A minibinder against a MerR family transcriptional regulator

The surface that the binder covered on its target, a MerR family transcriptional regulator, was mostly helical. One stretch presented a tyrosine among charged and polar side chains, another offered small nonpolar ones, and arginines and a lysine gave the site a largely basic character.

Target sequence: MAMTTPTITRYTIGEASRRSGFSMDTLRYYEKIGLLVDVDRSSTGHRCFTDEDLGWLGTLKCLRDTGMPVADMLAFAELTRAGDHTIPQRVALLESHHARVSEHIADLRTKHDGIAAKIAWYRGVLDG

Starting design: GLREALEAIADRLLQERYEEVARNPGNGSTIKNHTLDVGDVIWKELRSVYEARGLSDDDEFDDLFDAVMPPRVARFKRRLAAL

Here is the predicted structure of the unmutated complex.
Amino acid sequence: MAMTTPTITRYTIGEASRRSGFSMDTLRYYEKIGLLVDVDRSSTGHRCFTDEDLGWLGTLKCLRDTGMPVADMLAFAELTRAGDHTIPQRVALLESHHARVSEHIADLRTKHDGIAAKIAWYRGVLDG
Amino acid sequence: GLREALEAIADRLLQERYEEVARNPGNGSTIKNHTLDVGDVIWKELRSVYEARGLSDDDEFDDLFDAVMPPRVARFKRRLAAL
């Protein structure tokens, strides 16, 4: 008699790439350097990603797209794997990054206003 | 051969990153950050050349990467530290 186990959704590397926004080569590199750990393999040797892996990839995507260097992402990953006692250090790392992102947002807003002023100047020339 | 082509690509990309860092030293980025960032670029470029030759074995590629990169990374880190 075969015992059934609960089905866990499993994604190929191509599906994980599409869902996460990382290229397949980036996902392989992240596994190589330890940003992804314990990625399962199928009976034919292909990578199998879980919903937990995709949730983690979503976090990594947010950090990377906002400019966090890969080494800092690794430090965050290592803290996460070390257990709940590292939560204060994880918060500090994320707060530092959040502050840098806030600075970039403020700078971008200033430049966006400058472009609007330039448009208005040229429109005034056209009207003159 | 293939190994020599991969080595030449890694050497070129590491030299290019070194020159970029040397032009703007002291920006707050660490040697580890520069190394991992260029490592990602090198990984993708080497993989592209590997696949262009009709090869697709992930374990073989990983072994080639591990043969090519560690001595080059060690030299790169030493060169950055000397800036």

The binder, 83 residues long, met this surface with its second and third helices. Every structure and every effect on binding described here came from a computational prediction, and none was measured. Each step made one or two replacements in the working design, meaning the best variant up to that point.

1. The binder replacements Asp37Glu and Asp66Pro were made together. Asp37, in the second helix, had formed a salt bridge with target Arg64, and Asp66, in the third, another with target Lys32. The variant was predicted to bind more weakly and was set aside. It had no reliable bound pose. Proline removes the charge and tends to disrupt a helix, a plausible cause, although this step alone could not separate the two replacements.

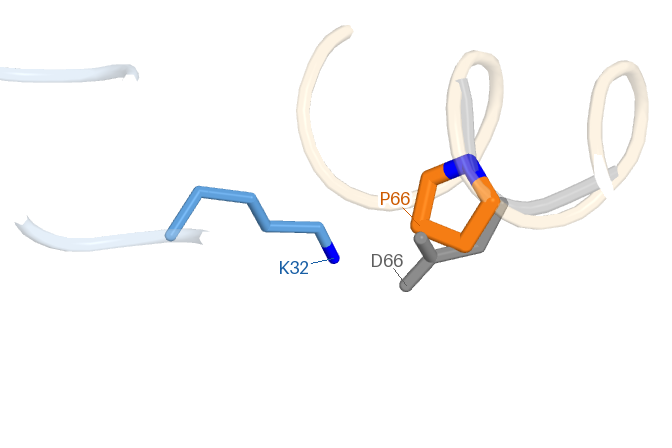
Asp66Pro and target Lys32, with the variant laid onto the earlier pose; in all close-ups the old side chain is gray, the new one orange and target residues blue. Only one of the repeated predictions is pictured each time, with dashes for its possible hydrogen bonds; the text goes by what most predictions agree on, which may be fewer bonds.

2. Gly39Leu put a branched side chain on the binder's second helix, where glycine had only grazed target Tyr29. Predicted affinity was lower, and glycine stayed. The variant could not be placed on the target with confidence. Leucine may have needed more room than the close approach of the helix allowed.

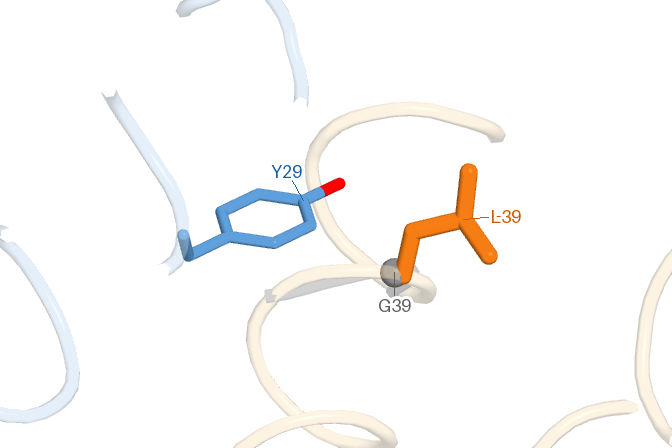
Gly39Leu beside target Tyr29, with the variant superimposed on the earlier pose.

3. Gly39Ala added just a methyl group to the same binder position, at the edge of target Tyr29. The result was a predicted loss, and the replacement was dropped. No dependable pose emerged. That so small a group was unfavorable, although alanine usually stabilizes helices, suggested very little free space there.

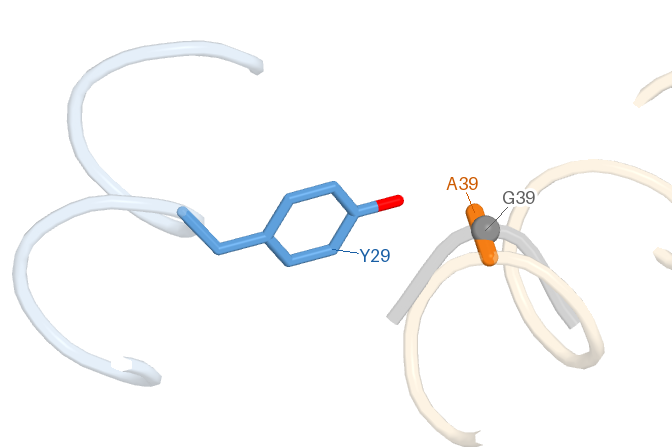
Gly39Ala beside target Tyr29.

4. Lys44Arg was combined with Asp62Trp. Binder Lys44 had rested against target Thr26 and hydrogen-bonded to it, while binder Asp62 had lain against target Lys32 in a salt bridge. The pair was predicted to bind more weakly and was not kept. Its placement was uncertain. Trading a carboxylate for a bulky indole beside basic residues could have been costly, but the arginine might also have contributed.

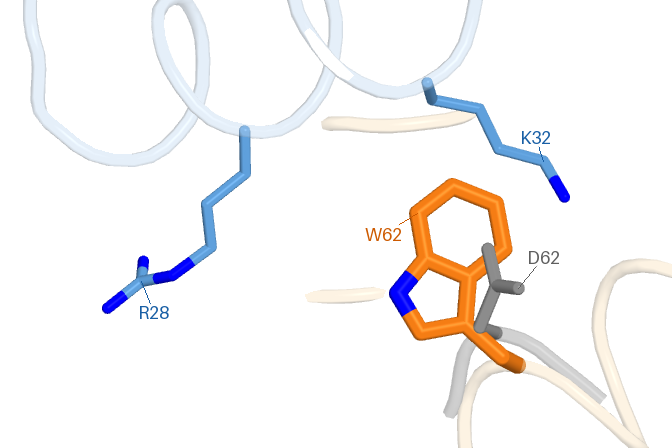
Asp62Trp with target Arg28 and Lys32, the variant laid onto the earlier pose.

5. Asp37Ile and Asp58Asn changed two acidic binder residues, the first previously paired with target Arg64 and the second with target Arg28 and Arg47. Predicted affinity fell, and both aspartates remained. No trustworthy arrangement of the complex was obtained. Neither new side chain can form a salt bridge, so lost charge pairing was a reasonable explanation, with the share of each position unknown.

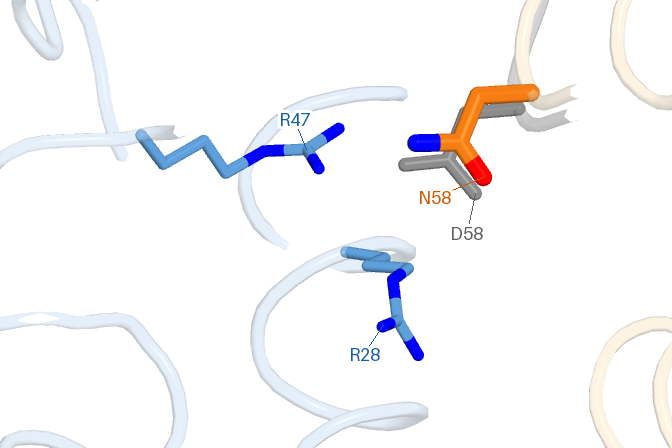
Asp58Asn with target Arg28 and Arg47, the variant superimposed on the earlier pose.

6. Asp66Gln was made alone, at the binder residue that had paired with target Lys32. This variant was predicted to bind more weakly and was discarded. Its contacts could not be assigned reliably. Since glutamine is comfortable in a helix, the result pointed to a need for the negative charge itself.

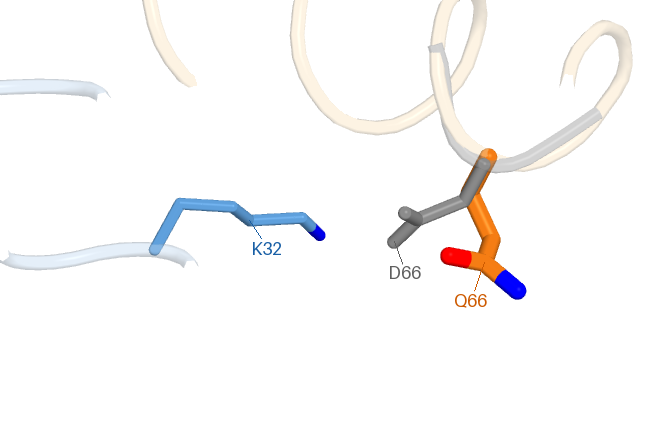
Asp66Gln and target Lys32, with the variant laid onto the earlier pose.

7. Asp62Glu lengthened by one methylene the other binder carboxylate that had bridged to target Lys32. A predicted loss followed, and aspartate was retained. The bound pose was again unresolved. With the charge unchanged, the length or geometry of the side chain seemed to matter at this position.

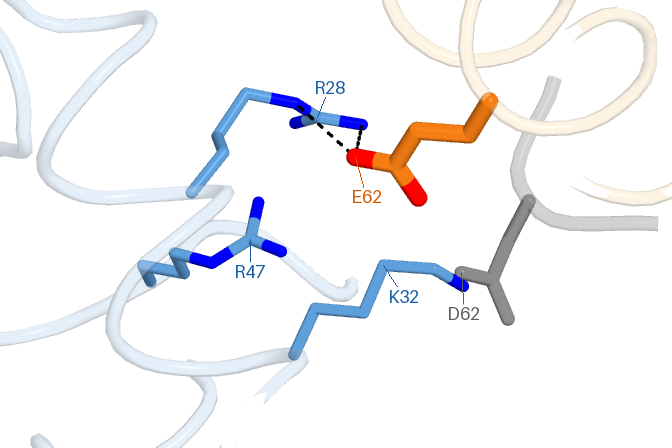
Asp62Glu among target Arg28, Lys32 and Arg47.

8. Gly39Phe introduced an aromatic ring where the binder's glycine had brushed target Tyr29. Predicted affinity was lower, leaving the working design as it was. There was no convincing pose in which to look for ring stacking. Alanine, leucine and phenylalanine had now all fared worse than glycine, consistent with a position too confined for a side chain.

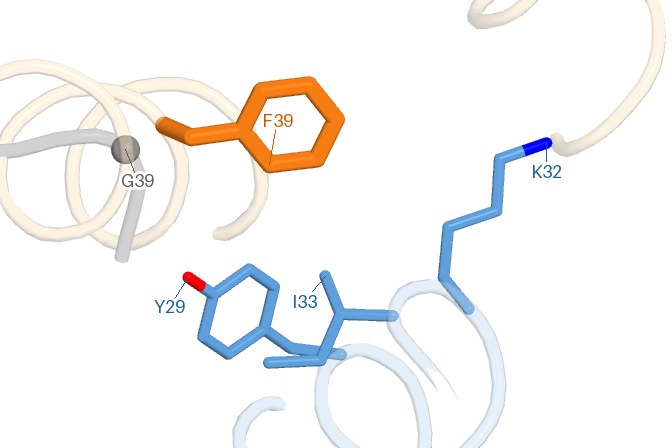
Gly39Phe with target Tyr29, Lys32 and Ile33.

9. Trp43Val altered a central residue of the binder's second helix. The tryptophan had lain against target Asp25, Arg28, Tyr29 and Lys32, and had hydrogen-bonded to the backbone of that aspartate. The variant was predicted to bind more weakly and was not carried forward. It lacked a well-defined position on the target. Valine was probably too short to cover the surface that the ring had occupied.

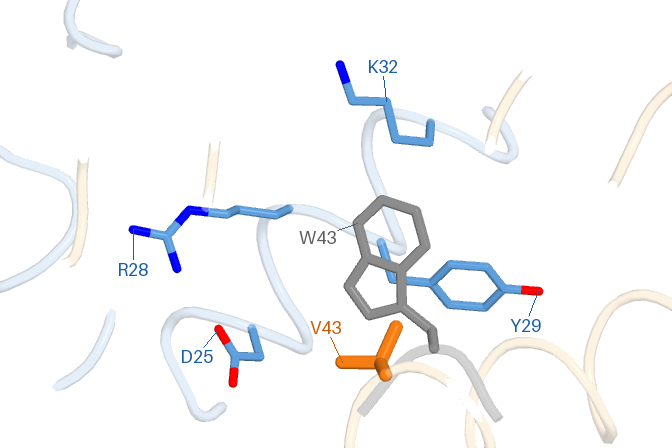
Trp43Val facing target Asp25, Arg28, Tyr29 and Lys32.

10. Asp37Glu was made by itself, at the binder aspartate that had formed a salt bridge with target Arg64. The variant was predicted to bind far more tightly and became the working design. Glu37 kept the salt bridge and also lay against target Val70, while binder Asn33 gained a hydrogen bond to the backbone of that valine. The extra methylene apparently let one side chain reach both the arginine and the nonpolar patch beside it. In hindsight, proline was the likely source of the loss in step 1.

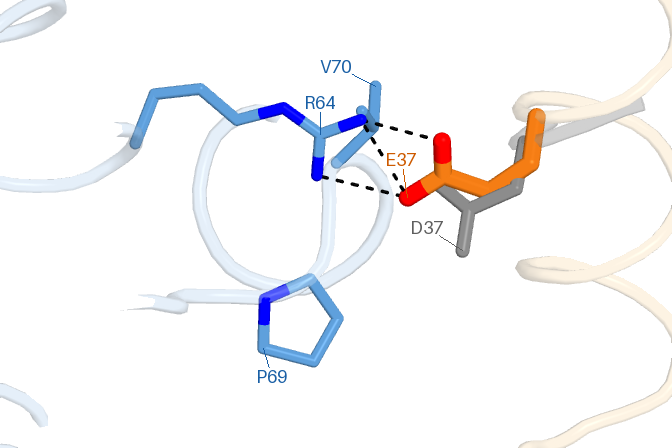
Asp37Glu with target Arg64, Pro69 and Val70.

11. Ala8Asp placed a charge in the binder's first helix, where alanine had made no consistent contact with the target. Predicted affinity was essentially unchanged, and alanine was kept. The aspartate made no lasting contact either, as suited a position outside the interface.

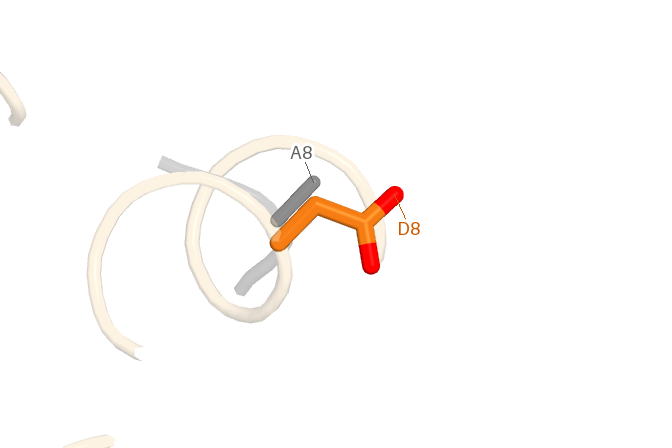
Ala8Asp, with no target residue near enough to be drawn.

12. Trp43Tyr exchanged one aromatic binder residue for another. The indole had touched target Asp25, Arg28, Tyr29 and Lys32, with a hydrogen bond to the Asp25 backbone. Predicted affinity was higher, and Tyr43 joined Glu37 in the working design. Tyrosine touched the same residues without that hydrogen bond. Elsewhere, binder Glu37 gained a hydrogen bond to the backbone of target Val70, and binder Arg47 settled against target Asp25 and Arg28. The smaller ring may have let the helix seat more closely while still covering the patch.

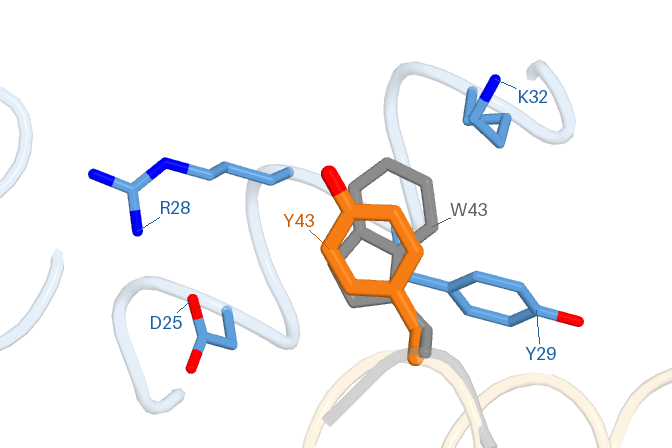
Trp43Tyr facing target Asp25, Arg28, Tyr29 and Lys32.

13. Glu37Val put a nonpolar residue in place of the binder glutamate, which had paired with target Arg64 and had both touched target Val70 and hydrogen-bonded to its backbone. The outcome was a predicted loss, so glutamate stayed. The new valine made only glancing contact with Val70. It presumably lacked both the reach and the carboxylate that this site rewarded.

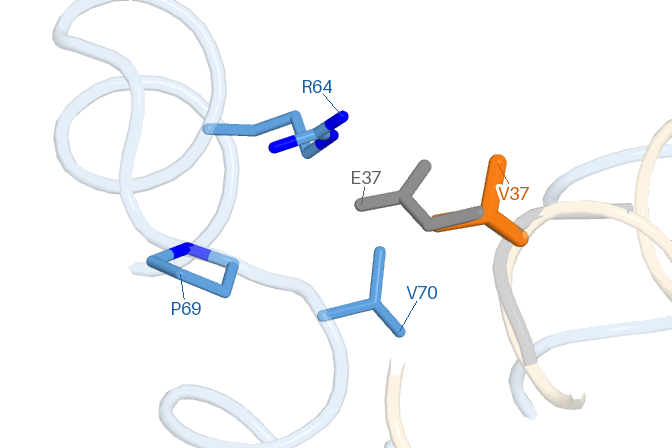
Glu37Val with target Arg64, Pro69 and Val70.

14. Asp40Leu and Lys44Ser were made one turn apart on the binder's second helix. Asp40 had rested on target Tyr29, and Lys44 had touched and hydrogen-bonded to target Thr26. The variant was predicted to bind more tightly, and both replacements entered the working design. Leu40 lay against Thr26 as well as Tyr29, Ser44 scarcely reached target Asp25, and binder Glu51 no longer sat close to the like charge of that aspartate. Leucine plausibly suited the tyrosine ring better than a carboxylate had, and serine may have made room, but neither replacement was tested alone.

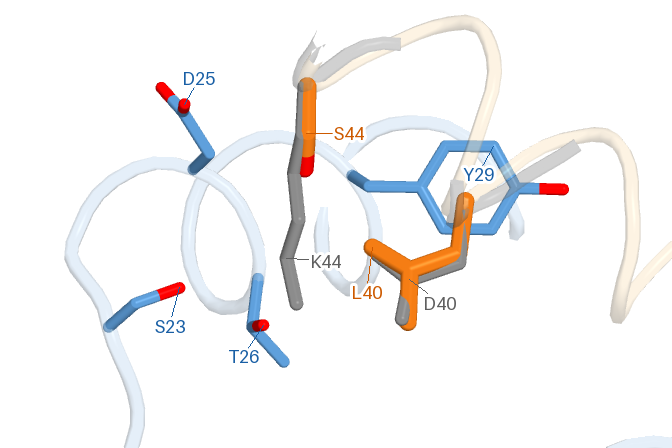
Asp40Leu and Lys44Ser with target Ser23, Asp25, Thr26 and Tyr29.

15. Arg47Asp was paired with Phe65Gln. Binder Arg47 had leaned on target Asp25 and Arg28, despite sharing the latter's charge, and binder Phe65 had lain against target Lys32. Predicted affinity was far lower, and neither replacement was kept. Asp47 formed a salt bridge with Arg28 but sat against the like-charged Asp25, while Gln65 made no stable contact. Binder Asn33 also left target Pro69. New contacts from binder Asp58, Phe61 and Asp62, to target Arg47, Arg28 and Arg41 respectively, evidently did not compensate. The missing aromatic packing, the new repulsion or both could have been responsible.

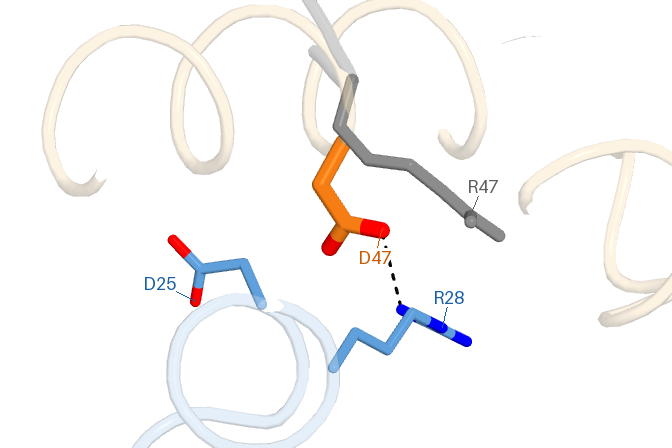
Binder Arg47Asp with target Asp25 and Arg28.

16. Leu36Trp enlarged a binder residue that had nestled against target Ile33, Val70 and Ala71, its backbone hydrogen-bonded to target Tyr29. The predicted loss was large, and leucine remained. Tryptophan preserved those contacts and reached target Leu74, and binder Ser44 now touched and hydrogen-bonded to target Asp25. However, binder Glu37 lost both its packing and its hydrogen bond with Val70. The larger ring may have wedged this part of the helix away from the target.

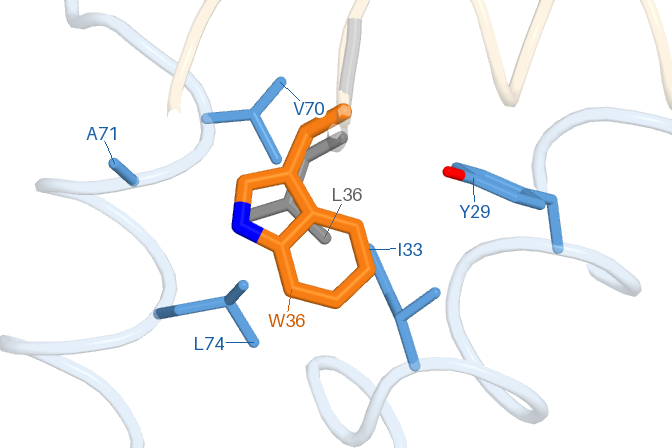
Leu36Trp among target Tyr29, Ile33, Val70, Ala71 and Leu74.

17. Tyr43Ile came with Asp59Tyr. Binder Tyr43 had covered target Asp25, Arg28, Tyr29 and Lys32, and binder Asp59, in the third helix, had formed a salt bridge with target Arg41. The variant was predicted to bind more weakly and was set aside. Ile43 touched the same residues as before, whereas Tyr59 gave up the salt bridge and lay on target Gly45. Binder Ser44 gained a hydrogen bond to Asp25 and binder Asp62 a salt bridge to Lys32, but binder Asn33 parted from target Pro69. The lost charge pair could explain the result, as could a poorer fit of a branched side chain at position 43, recalling valine in step 9.

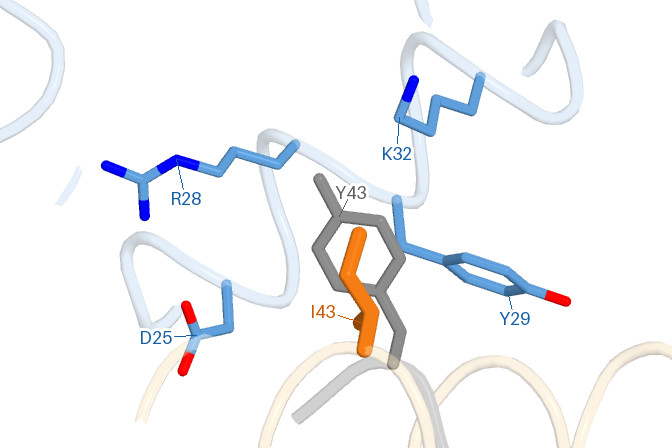
Tyr43Ile facing target Asp25, Arg28, Tyr29 and Lys32.

18. Leu40Met put a more flexible nonpolar side chain where the binder's leucine had touched target Thr26 and Tyr29. Predicted affinity stayed about the same, and leucine was retained. Methionine kept only the contact with Tyr29, while binder Ser44 gained a hydrogen bond to target Asp25. Either side chain seemed adequate to cover the tyrosine.

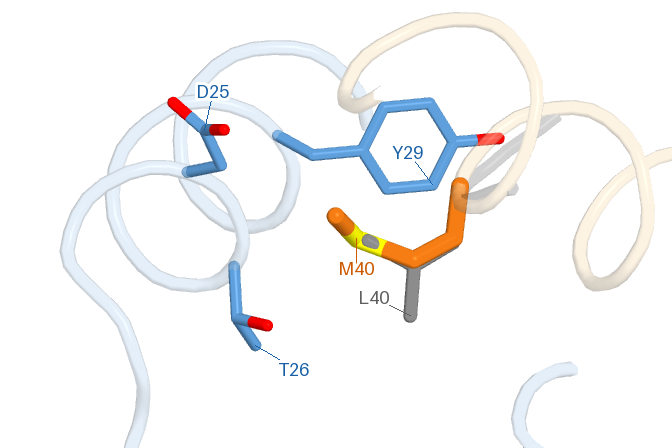
Leu40Met with target Asp25, Thr26 and Tyr29.

The best design overall was that of step 14, carrying Asp37Glu, Asp40Leu, Trp43Tyr and Lys44Ser. It was predicted to bind far more tightly than the starting design, and its interface was modelled with confidence.

Final design: GLREALEAIADRLLQERYEEVARNPGNGSTIKNHTLEVGLVIYSELRSVYEARGLSDDDEFDDLFDAVMPPRVARFKRRLAAL

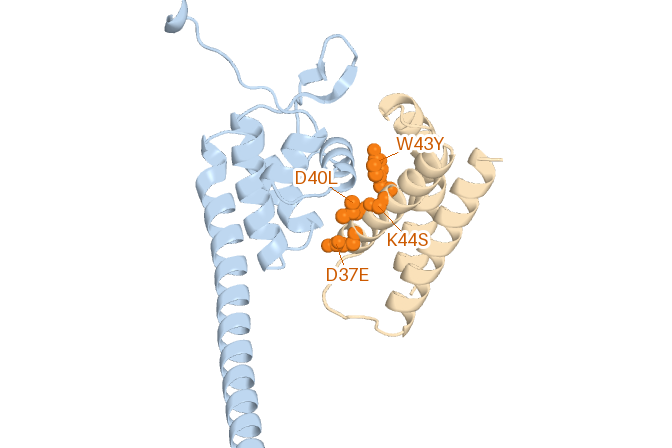
The whole final complex, with the target pale blue, the binder pale orange and the side chains that differ from the start as orange spheres.

The predictions favored a binder whose second helix lay close to the target and carried side chains of moderate size. Leucine at position 36 met the nonpolar patch of target Ile33, Val70 and Ala71, with binder Asn33 hydrogen-bonding to the backbone nearby. Glutamate at 37, the source of the largest predicted gain, reached both target Arg64 and Val70. Around target Tyr29, the preferred binder residues were glycine at 39, leucine or methionine at 40 in company with serine at 44, and an aromatic ring at 43, tyrosine ahead of tryptophan.

On the third helix, the predictions favored keeping aspartates at 58, 59, 62 and 66 opposite target Arg28, Lys32, Arg41 and Arg47. Binder Phe65, and Arg47 on the second helix, were also best retained, although the evidence for these two and for positions 58 and 59 came only from paired replacements. The changes to avoid were a side chain at 39, extra bulk at 36, a β-branched residue at 37 or 43, a longer acid at 62, and removal of the negative charges that faced the target's basic surface.